# Antibody substitutions against an antibiotic biosynthesis monooxygenase

The target is an antibiotic biosynthesis monooxygenase from an Acidimicrobiaceae bacterium.

Target sequence: MQLIYFETVRDSHDNDDLHATAVADMRVLAEETDGFVQWRDRDEGLTYWGVVIFENEEAAVRWSTHPDHARIHNLAEGGLYASIRTIAFDSVRDKSYRDGA

Starting antibody Fv, with heavy and light chains each numbered sequentially: VH: EVQLQESGPSLVKPSQTLSLTCSVTGDSIDRRMWSWIRKFPGNKLEYMGYIDNTGSSIYHPSLKSRISITRDTSKNQYYLQLNSVTTEDTATYYCARSGLRYWGQGTSVTVSS VL: DIVLTQSPATLSVTPGDSVSLSCRASQSVQFMTHWYQQKSHESPRLLIKYADTLMSGIPSRFSGSGSGTDFTLSINSVETEDFGMYFCQQRFGLFYTFGGGTKLEIK

Backbone model:
């Protein structure tokens, strides 16, 4: 699996609504990408961060290079974010527990 | 392929609660966002709200006082409850995966005495 | 709420005609508009996302254009299977809204 950590920082609350819209549509794009596994995020005011998980790097690249990904990032003529950071991680172990398993 | 199917009553009396079920196959409801939409007589569509992968729900403000969207991940189902219905709630109700590419077939609900 | 006004309400055409359907937003929604087709007794079908991006499996005779407040769905050479309702939707505001629809019917 590949996990993408993302973090965005905004200078002010002026674009809170547009930020929320951009996140929702970016999440829909990820959910509709073949190989999507999970999205988890947290809004801490002007800092928004989260993780998105894909089955493999090819799926993650399909999402990150999708033309809609670039268009959504460019809402408000690219003025939404003071900074954007992403870090890609490959899984080395994947375990889950089910009661009674 | 993901499939969605609405079920519930076709007739509800004014002041009662409308309860609908969306059964999902071919996908896990705990991984995505899931929506309810309705179409009124006269072809007006209204986005009612959604439930996210954590079970948190977001609603249209005009419905916020009387709507509830919930889920049961063990049954792979999510639900609409609409309290205190009036004849104005007569519509065809759709469940859909957010992104609105995959829709159920719709269920017609009439609110009448 | 952002209001979407679709015109005309009804468009009567002969198969083979080319048509354009209008959607006008009450404020700028940039590119954040989708188009849906709904035939009788069917659920809505997503045709075009983000004003101009044709969905996989949708015939190439469909196209979309526009930005800001004015959007157009075009059908080049209407086929008999195209008759039905067409809706635009905006996804720019926190609460999505739909236009009132355009009925495409046989003349």
């Amino acid at each position: 699996m590949q996990l993408i950590y993302f973090e965005t920082v905004r200078d002010s609350h002026d674009n809170d609504d547009l930020h929320a819209t951009a996140v929702a549509d970016m999440r829909v794009l990820a959910e509709e990408t073949d190989g999507f596994v999970q999205w988890r995020d947290r809004d801490e005011g002007l800092t928004y961060w989260g993780v998105v998980i894909f089955e493999n790097e090819e799926a993650a690249v399909r999402w990150s290079t999708h033309p809609d990904h670039a268009r959504i990032h460019n809402l408000a003529e690219g003025g939404l974010y003071a900074s954007i950071r992403t870090i890609a991680f490959d899984s080395v172990r994947d375990k889950s527990y089910r009661d009674g398993a | 392929e993901v499939q969605l199917q609405e079920s519930g009553p076709s007739l509800v009396k004014p002041s009662q609660t409308l309860s609908l079920t969306c059964s999902v196959t071919g996908d896990s409801i705990d991984r995505r966002m899931w929506s309810w939409i309705r179409k009124f007589p006269g072809n007006k569509l209204e986005y009612m709200g959604y439930i996210d992968n954590t079970g948190s729900s977001i609603y249209h403000p005009s419905l916020k006082s009387r709507i509830s969207i919930t889920r049961d991940t063990s049954k792979n189902q999510y639900y609409l409850q609409l309290n205190s219905v009036t004849t104005e709630d007569t519509a065809t109700y759709y469940c859909a995966r957010s992104g609105l590419r995959y829709w159920g077939q719709g269920t017609s609900v009439t609110v009448s005495s | 709420d952002i209001v979407l006004t679709q015109s005309p309400a009804t468009l009567s055409v002969t198969p083979g005609d080319s048509v354009s359907l209008s959607c006008r937003a009450s404020q700028s929604v940039q590119f954040m508009t989708h188009w849906y087709q709904q035939k009788s007794h069917e659920s809505p079908r997503l045709l075009i996302k983000y004003a101009d991006t044709l969905m996989s499996g949708i015939p190439s005779r469909f196209s979309g254009s526009g930005s800001g407040t004015d959007f157009t769905l075009s059908i080049n050479s209407v086929e008999t299977e195209d008759f039905g309702m067409y809706f635009c939707q905006q996804r720019f505001g926190l609460f999505y809204t739909f236009g009132g629809g355009t009925k495409l019917e046989i003349k």

Every structure and effect on binding described here is a computed prediction, not a measurement.

## Round 1: lysine in place of heavy Arg32

If we put lysine in place of heavy Arg32, do we lose affinity? No, we are predicted to gain it.

In CDR-H1, arginine rests against target Glu31 and hydrogen-bonds to its backbone. Lysine does the same and also touches target Phe36. Its slimmer tip may fit better while preserving the positive charge. This variant becomes the reference, the best design so far, on which further substitutions are made.

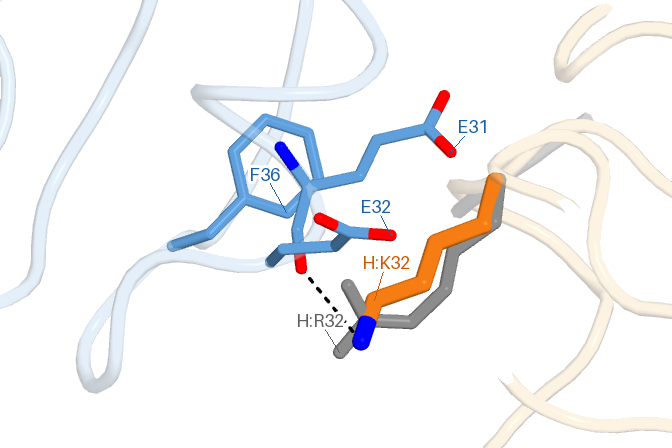
Lysine (orange) in place of heavy Arg32 (gray), with target Glu31, Glu32 and Phe36 (blue). The close-ups each come from a single predicted structure, whose polar contacts are dashed; only those that persist from model to model count as bonds in the text.

## Round 2: valine in place of heavy Ile29, phenylalanine in place of light Met32

Does binding get worse or better with valine at heavy 29 and phenylalanine at light 32? Better, according to the prediction.

Neither residue at heavy 29 steadily touches the target. In CDR-L1, methionine lies against target Asp25 and Leu75, whereas phenylalanine lies against Thr21 and Leu75. Light Gly93 gains a backbone hydrogen bond to target Thr21, while light Arg91 loses its salt bridge to Asp25. A rigid ring may fill this space better, though its contribution is not isolated. Both substitutions enter the reference.

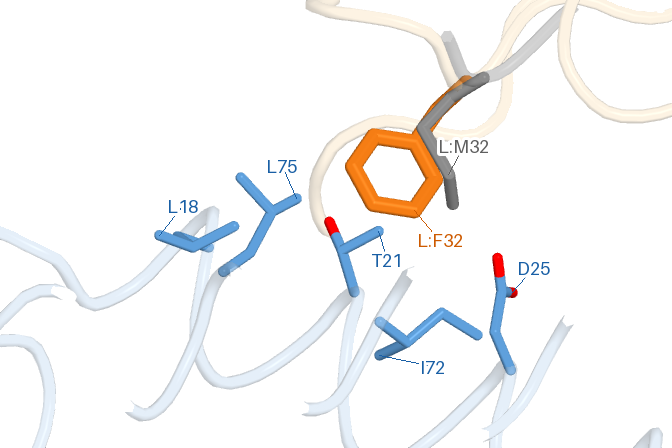
Phenylalanine in place of light Met32, with target Thr21, Asp25 and Leu75.

## Round 3: phenylalanine in place of light Tyr50, isoleucine in place of light Leu94

What is the impact of phenylalanine at light 50 together with isoleucine at light 94? Predicted binding strength decreases sharply.

Tyr50, in CDR-L2, hydrogen-bonds to target Asp25. Phenylalanine keeps the ring's contacts with Asp25 and Asp68 and adds Ile72, but lacks the hydroxyl for that bond. In CDR-L3, isoleucine only grazes target Ala20, which leucine sits against. Leaving the aspartate without its partner is a plausible cost, though either substitution could contribute. Neither is kept.

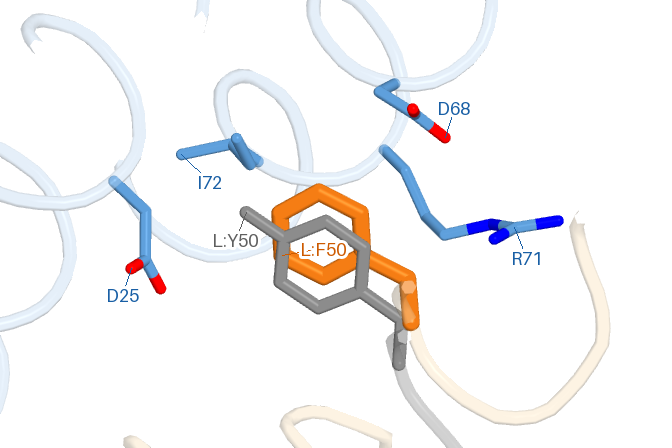
Phenylalanine in place of light Tyr50, with target Asp25, Asp68, Arg71 and Ile72.

## Round 4: proline in place of light Gly93, glutamine in place of light Tyr96

Is binding better with proline at light 93 and glutamine at light 96, or not? It is not; the prediction is worse.

Proline touches target Asp17 but loses glycine's backbone hydrogen bond to Thr21. Glutamine gives up tyrosine's faint contact with target Ala24. Proline has no backbone NH and restricts loop shape, so it may suit CDR-L3 poorly, but the effects cannot be separated. The reference stands.

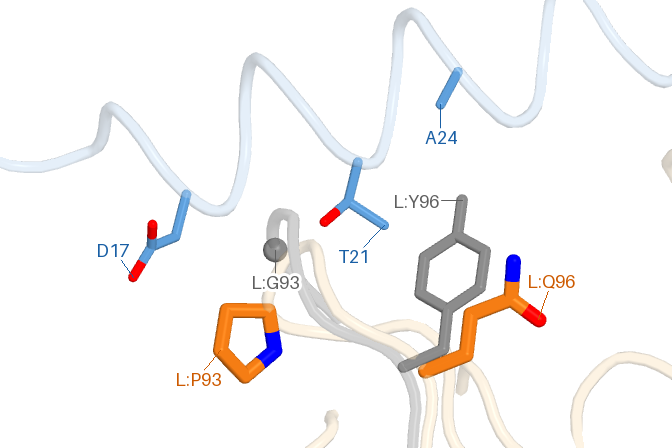
Proline and glutamine in place of light Gly93 and Tyr96, with target Asp17, Thr21 and Ala24.

## Round 5: isoleucine in place of heavy Arg31

True or false: compared with the reference, isoleucine at heavy 31 changes binding very little? True, as modelled.

This CDR-H1 arginine hydrogen-bonds to the backbone of target Val37, while isoleucine leans on neighboring Phe36. The nonpolar contact may offset the lost bond, or neither may matter much. Arginine stays.

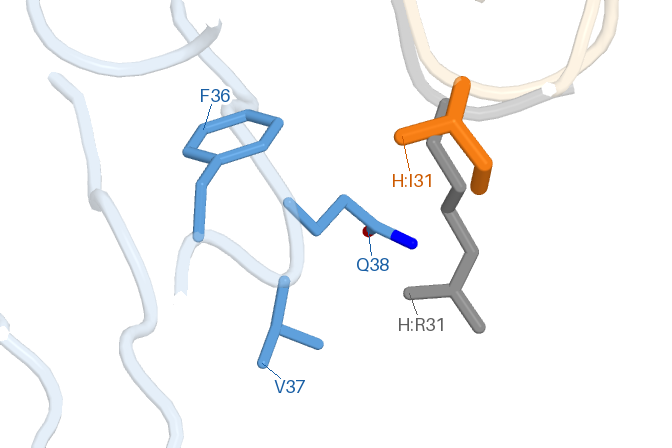
Isoleucine in place of heavy Arg31, with target Phe36, Val37 and Gln38.

## Round 6: tyrosine in place of light Phe92, serine in place of light Gly93

True or false: with tyrosine at light 92 and serine at light 93, the antibody no longer binds as well as the reference? True, it is predicted to bind far less well.

Phe92 covers target Asp17 and Leu18. Tyrosine loses these contacts and takes over the backbone hydrogen bond to Thr21, which serine now hardly reaches. CDR-L3 appears to shift against the helix, perhaps because it needs glycine's flexibility or a ring without a hydroxyl. Both substitutions are dropped.

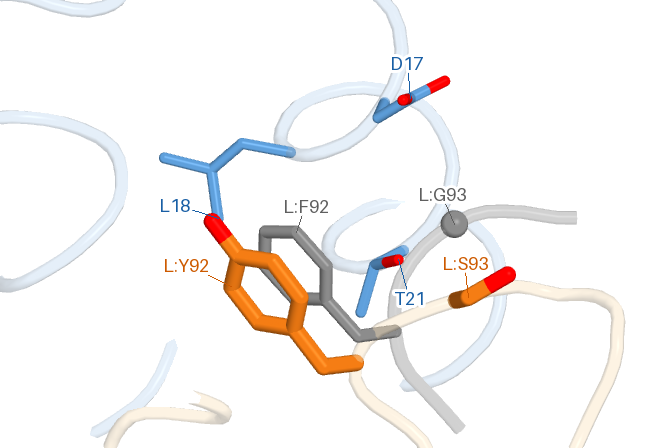
Tyrosine and serine in place of light Phe92 and Gly93, with target Asp17, Leu18 and Thr21.

## Round 7: phenylalanine in place of light Leu94

If we put phenylalanine at light 94, do we lose affinity? No, predicted affinity is about the same.

The ring keeps leucine's contact with target Ala20 and extends to Asp16 and Asp17. Charged aspartates probably offer a nonpolar ring little reward, so touching more surface need not help. The reference keeps leucine.

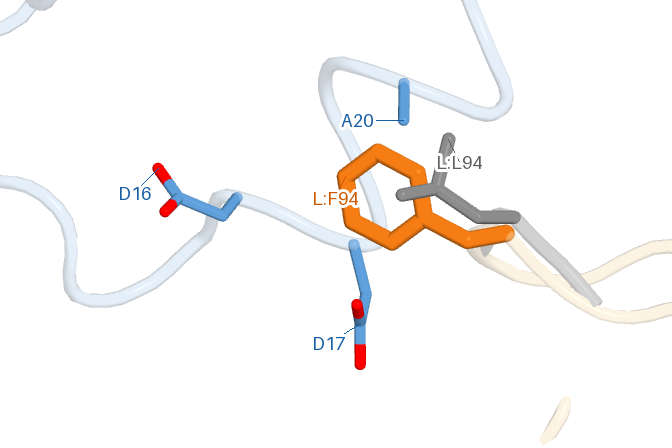
Phenylalanine in place of light Leu94, with target Asp16, Asp17 and Ala20.

## Round 8: serine in place of heavy Asp52, tyrosine in place of light Phe92

Does binding get worse or better with serine at heavy 52 and tyrosine at light 92? Worse, the prediction says.

In CDR-H2, aspartate and serine alike only brush target Arg27. Tyrosine this time preserves the contacts with target Asp17 and Leu18, so these contacts do not explain the decline. Removing a negative charge near Arg27 could matter, as could the added hydroxyl, which also features in round 6. Neither substitution is carried forward.

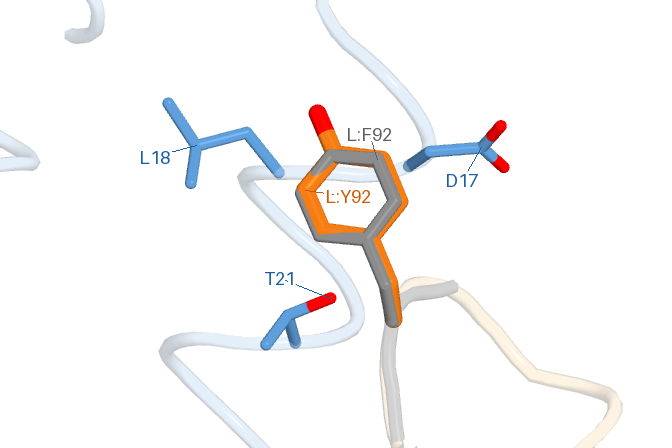
Tyrosine in place of light Phe92, with target Asp17, Leu18 and Thr21.

## Round 9: threonine in place of light Gln30, leucine in place of light Tyr96

What do threonine at light 30 and leucine at light 96 do to binding strength? It is essentially unaffected in the prediction.

The shorter threonine, in CDR-L1, loosens glutamine's contact with target Leu75, and leucine loses tyrosine's light touch on Ala24. Both positions seem peripheral. Tolerance of leucine at 96 points tentatively to proline as the problem in round 4, although glutamine may behave differently. The reference is unchanged.

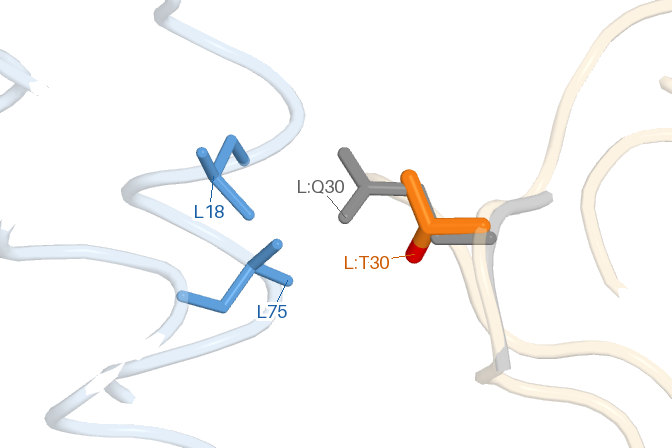
Threonine in place of light Gln30, with target Leu18 and Leu75.

## Round 10: arginine in place of light Tyr50, tyrosine in place of light Arg91

Is binding better with arginine at light 50 and tyrosine at light 91, or not? No, it is predicted to be much worse.

The variant cannot be placed reliably on the target, so its contacts are unknown. It removes the tyrosine that engages target Asp25 and Asp68, and alters a CDR-L3 position that only skims Thr21. Arginine might seem suited to aspartates, but may not replace a fitted ring, and target Arg71 could repel it. Either substitution may be responsible, and both are discarded.

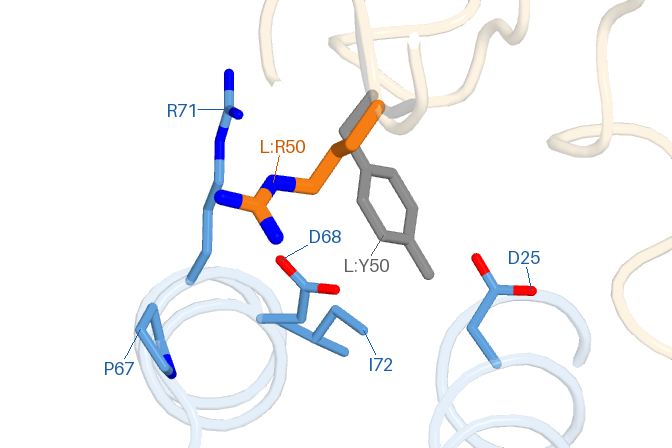
Arginine in place of light Tyr50, with the variant laid onto the earlier design's pose beside target Asp25, Asp68 and Arg71.

## Round 11: tyrosine in place of light Lys49

True or false: tyrosine at light 49 changes binding very little? False; predicted binding deteriorates greatly.

This framework lysine forms a salt bridge with target Asp68. Tyrosine still touches Asp68 and hydrogen-bonds to it, but carries no charge. A neutral donor apparently cannot replace the charge pairing, though the ring's bulk may also count. Lysine remains.

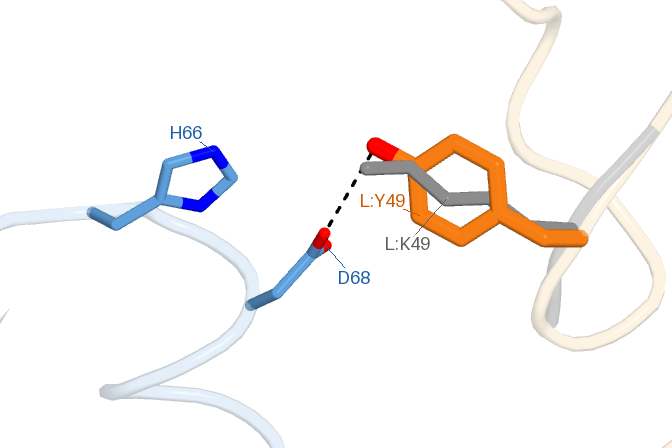
Tyrosine in place of light Lys49, with target His66 and Asp68.

## Round 12: tyrosine in place of light Phe31

True or false: with tyrosine at light 31, the antibody binds less well than the reference? True, and the predicted loss is large.

Both rings, in CDR-L1, lie against target Arg71 and Leu75, and tyrosine adds a hydrogen bond to the Arg71 backbone. The contacts alone do not explain the loss. The site may be closely fitted to phenylalanine, so that accommodating a hydroxyl costs more than the bond returns. Phenylalanine is retained.

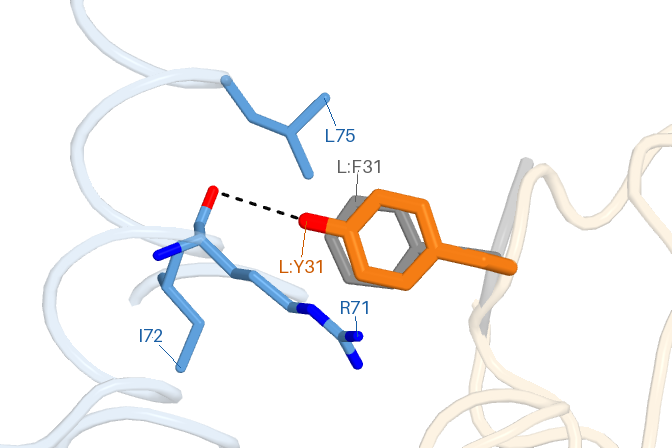
Tyrosine in place of light Phe31, with target Arg71, Ile72 and Leu75.

## Round 13: tryptophan in place of heavy Thr54

If we put tryptophan at heavy 54, do we lose affinity? Yes, predicted affinity falls.

Both residues meet target Arg40 from CDR-H2, so the contacts offer no clear reason. Tryptophan can stack favorably on arginine, but here its bulk gains no new partner and may be awkward for the loop. Threonine stays.

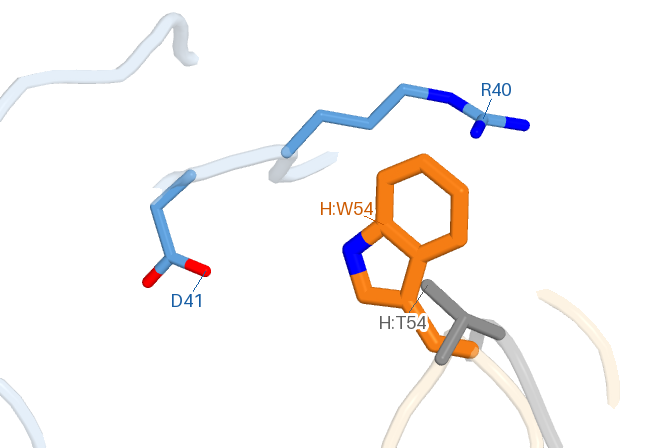
Tryptophan in place of heavy Thr54, with target Arg40 and Asp41.

## Round 14: threonine in place of heavy Arg31, phenylalanine in place of light Leu94

Does binding get worse or better with threonine at heavy 31 and phenylalanine at light 94? Most likely neither, by the prediction.

Threonine loses arginine's hydrogen bond to target Val37 and makes only glancing contacts nearby. Phenylalanine again reaches beyond target Ala20 to Asp16 and Asp17. Together with rounds 5 and 7, this suggests that both positions are tolerant and that the Val37 bond is dispensable. Neither substitution is adopted.

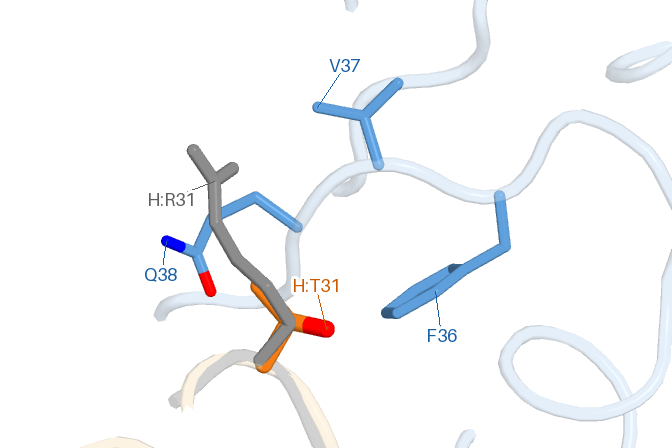
Threonine in place of heavy Arg31, with target Phe36, Val37 and Gln38.

## Round 15: arginine in place of heavy Lys32, leucine in place of light Phe31

What is the impact of arginine at heavy 32 combined with leucine at light 31? Computed binding strength drops steeply.

Arginine reverses round 1, keeping target Glu31 but losing Phe36. Leucine holds target Leu75 but no longer reaches Arg71, and light Tyr50 loses its backbone hydrogen bond to Arg71. Both substitutions probably contribute: lysine is already favored at heavy 32, and leucine lacks a flat face to lay against arginine. The reference stands.

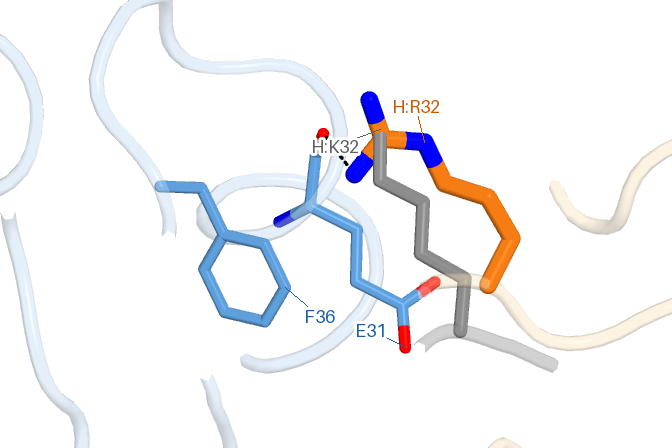
Arginine in place of heavy Lys32, with target Glu31 and Phe36.

## Round 16: valine in place of heavy Asn53

Is binding better with valine at heavy 53, or not? No, the prediction is far worse.

From CDR-H2, asparagine hydrogen-bonds to target Arg27 and the backbone of Trp39, linking a helix and a strand. Valine is similar in size, but its side chain cannot hydrogen-bond, and it scarcely meets either residue. Losing this polar link probably explains the drop. Asparagine is kept.

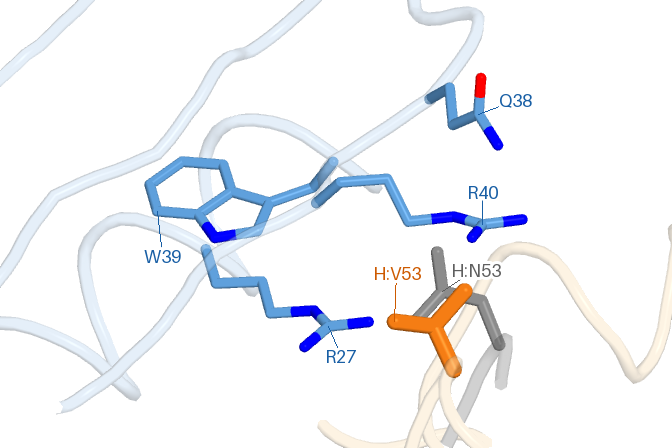
Valine in place of heavy Asn53, with target Arg27, Gln38, Trp39 and Arg40.

## The final design

The best design comes from round 2 and carries heavy Val29, heavy Lys32 and light Phe32. It is predicted to bind far better than the start, with a confidently modelled interface.

Final sequence: VH: EVQLQESGPSLVKPSQTLSLTCSVTGDSVDRKMWSWIRKFPGNKLEYMGYIDNTGSSIYHPSLKSRISITRDTSKNQYYLQLNSVTTEDTATYYCARSGLRYWGQGTSVTVSS VL: DIVLTQSPATLSVTPGDSVSLSCRASQSVQFFTHWYQQKSHESPRLLIKYADTLMSGIPSRFSGSGSGTDFTLSINSVETEDFGMYFCQQRFGLFYTFGGGTKLEIK

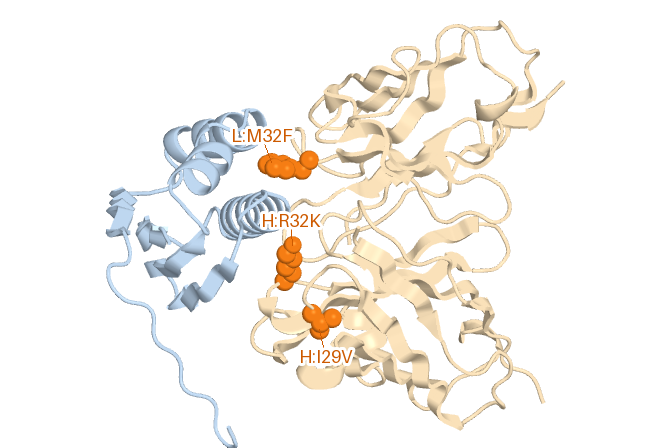
The final complex, with the target pale blue, the antibody pale orange and side chains that differ from the start as orange spheres.

## What this target wants from a binder

On the light chain, the predictions most clearly favor a positive lysine at 49 against target Asp68 and phenylalanine at 31 against target Arg71 and Leu75. Paired substitutions lend less direct support to light Phe32 against target Thr21 and Leu75, light Tyr50 with its hydroxyl at target Asp25, and light Phe92 and Gly93 along target Asp17, Leu18 and Thr21.

On the heavy chain, they favor lysine at 32 beside target Glu31 and Phe36, asparagine's polar amide at 53 for target Arg27 and Trp39, and a modestly sized residue at 54. Heavy Met33 against target Arg27 and Glu31, and the salt bridge from light Asp52 to target Arg71, persist but are untested.

Heavy 31 and light 30, 94 and 96 accept some substitutions without predicted gain. The predictions argue against removing the charge at light 49 or the amide at heavy 53, placing tryptophan at heavy 54, and adding a hydroxyl to light Phe31 or, less certainly, light Phe92. An extra contact or hydrogen bond does not by itself improve predicted binding.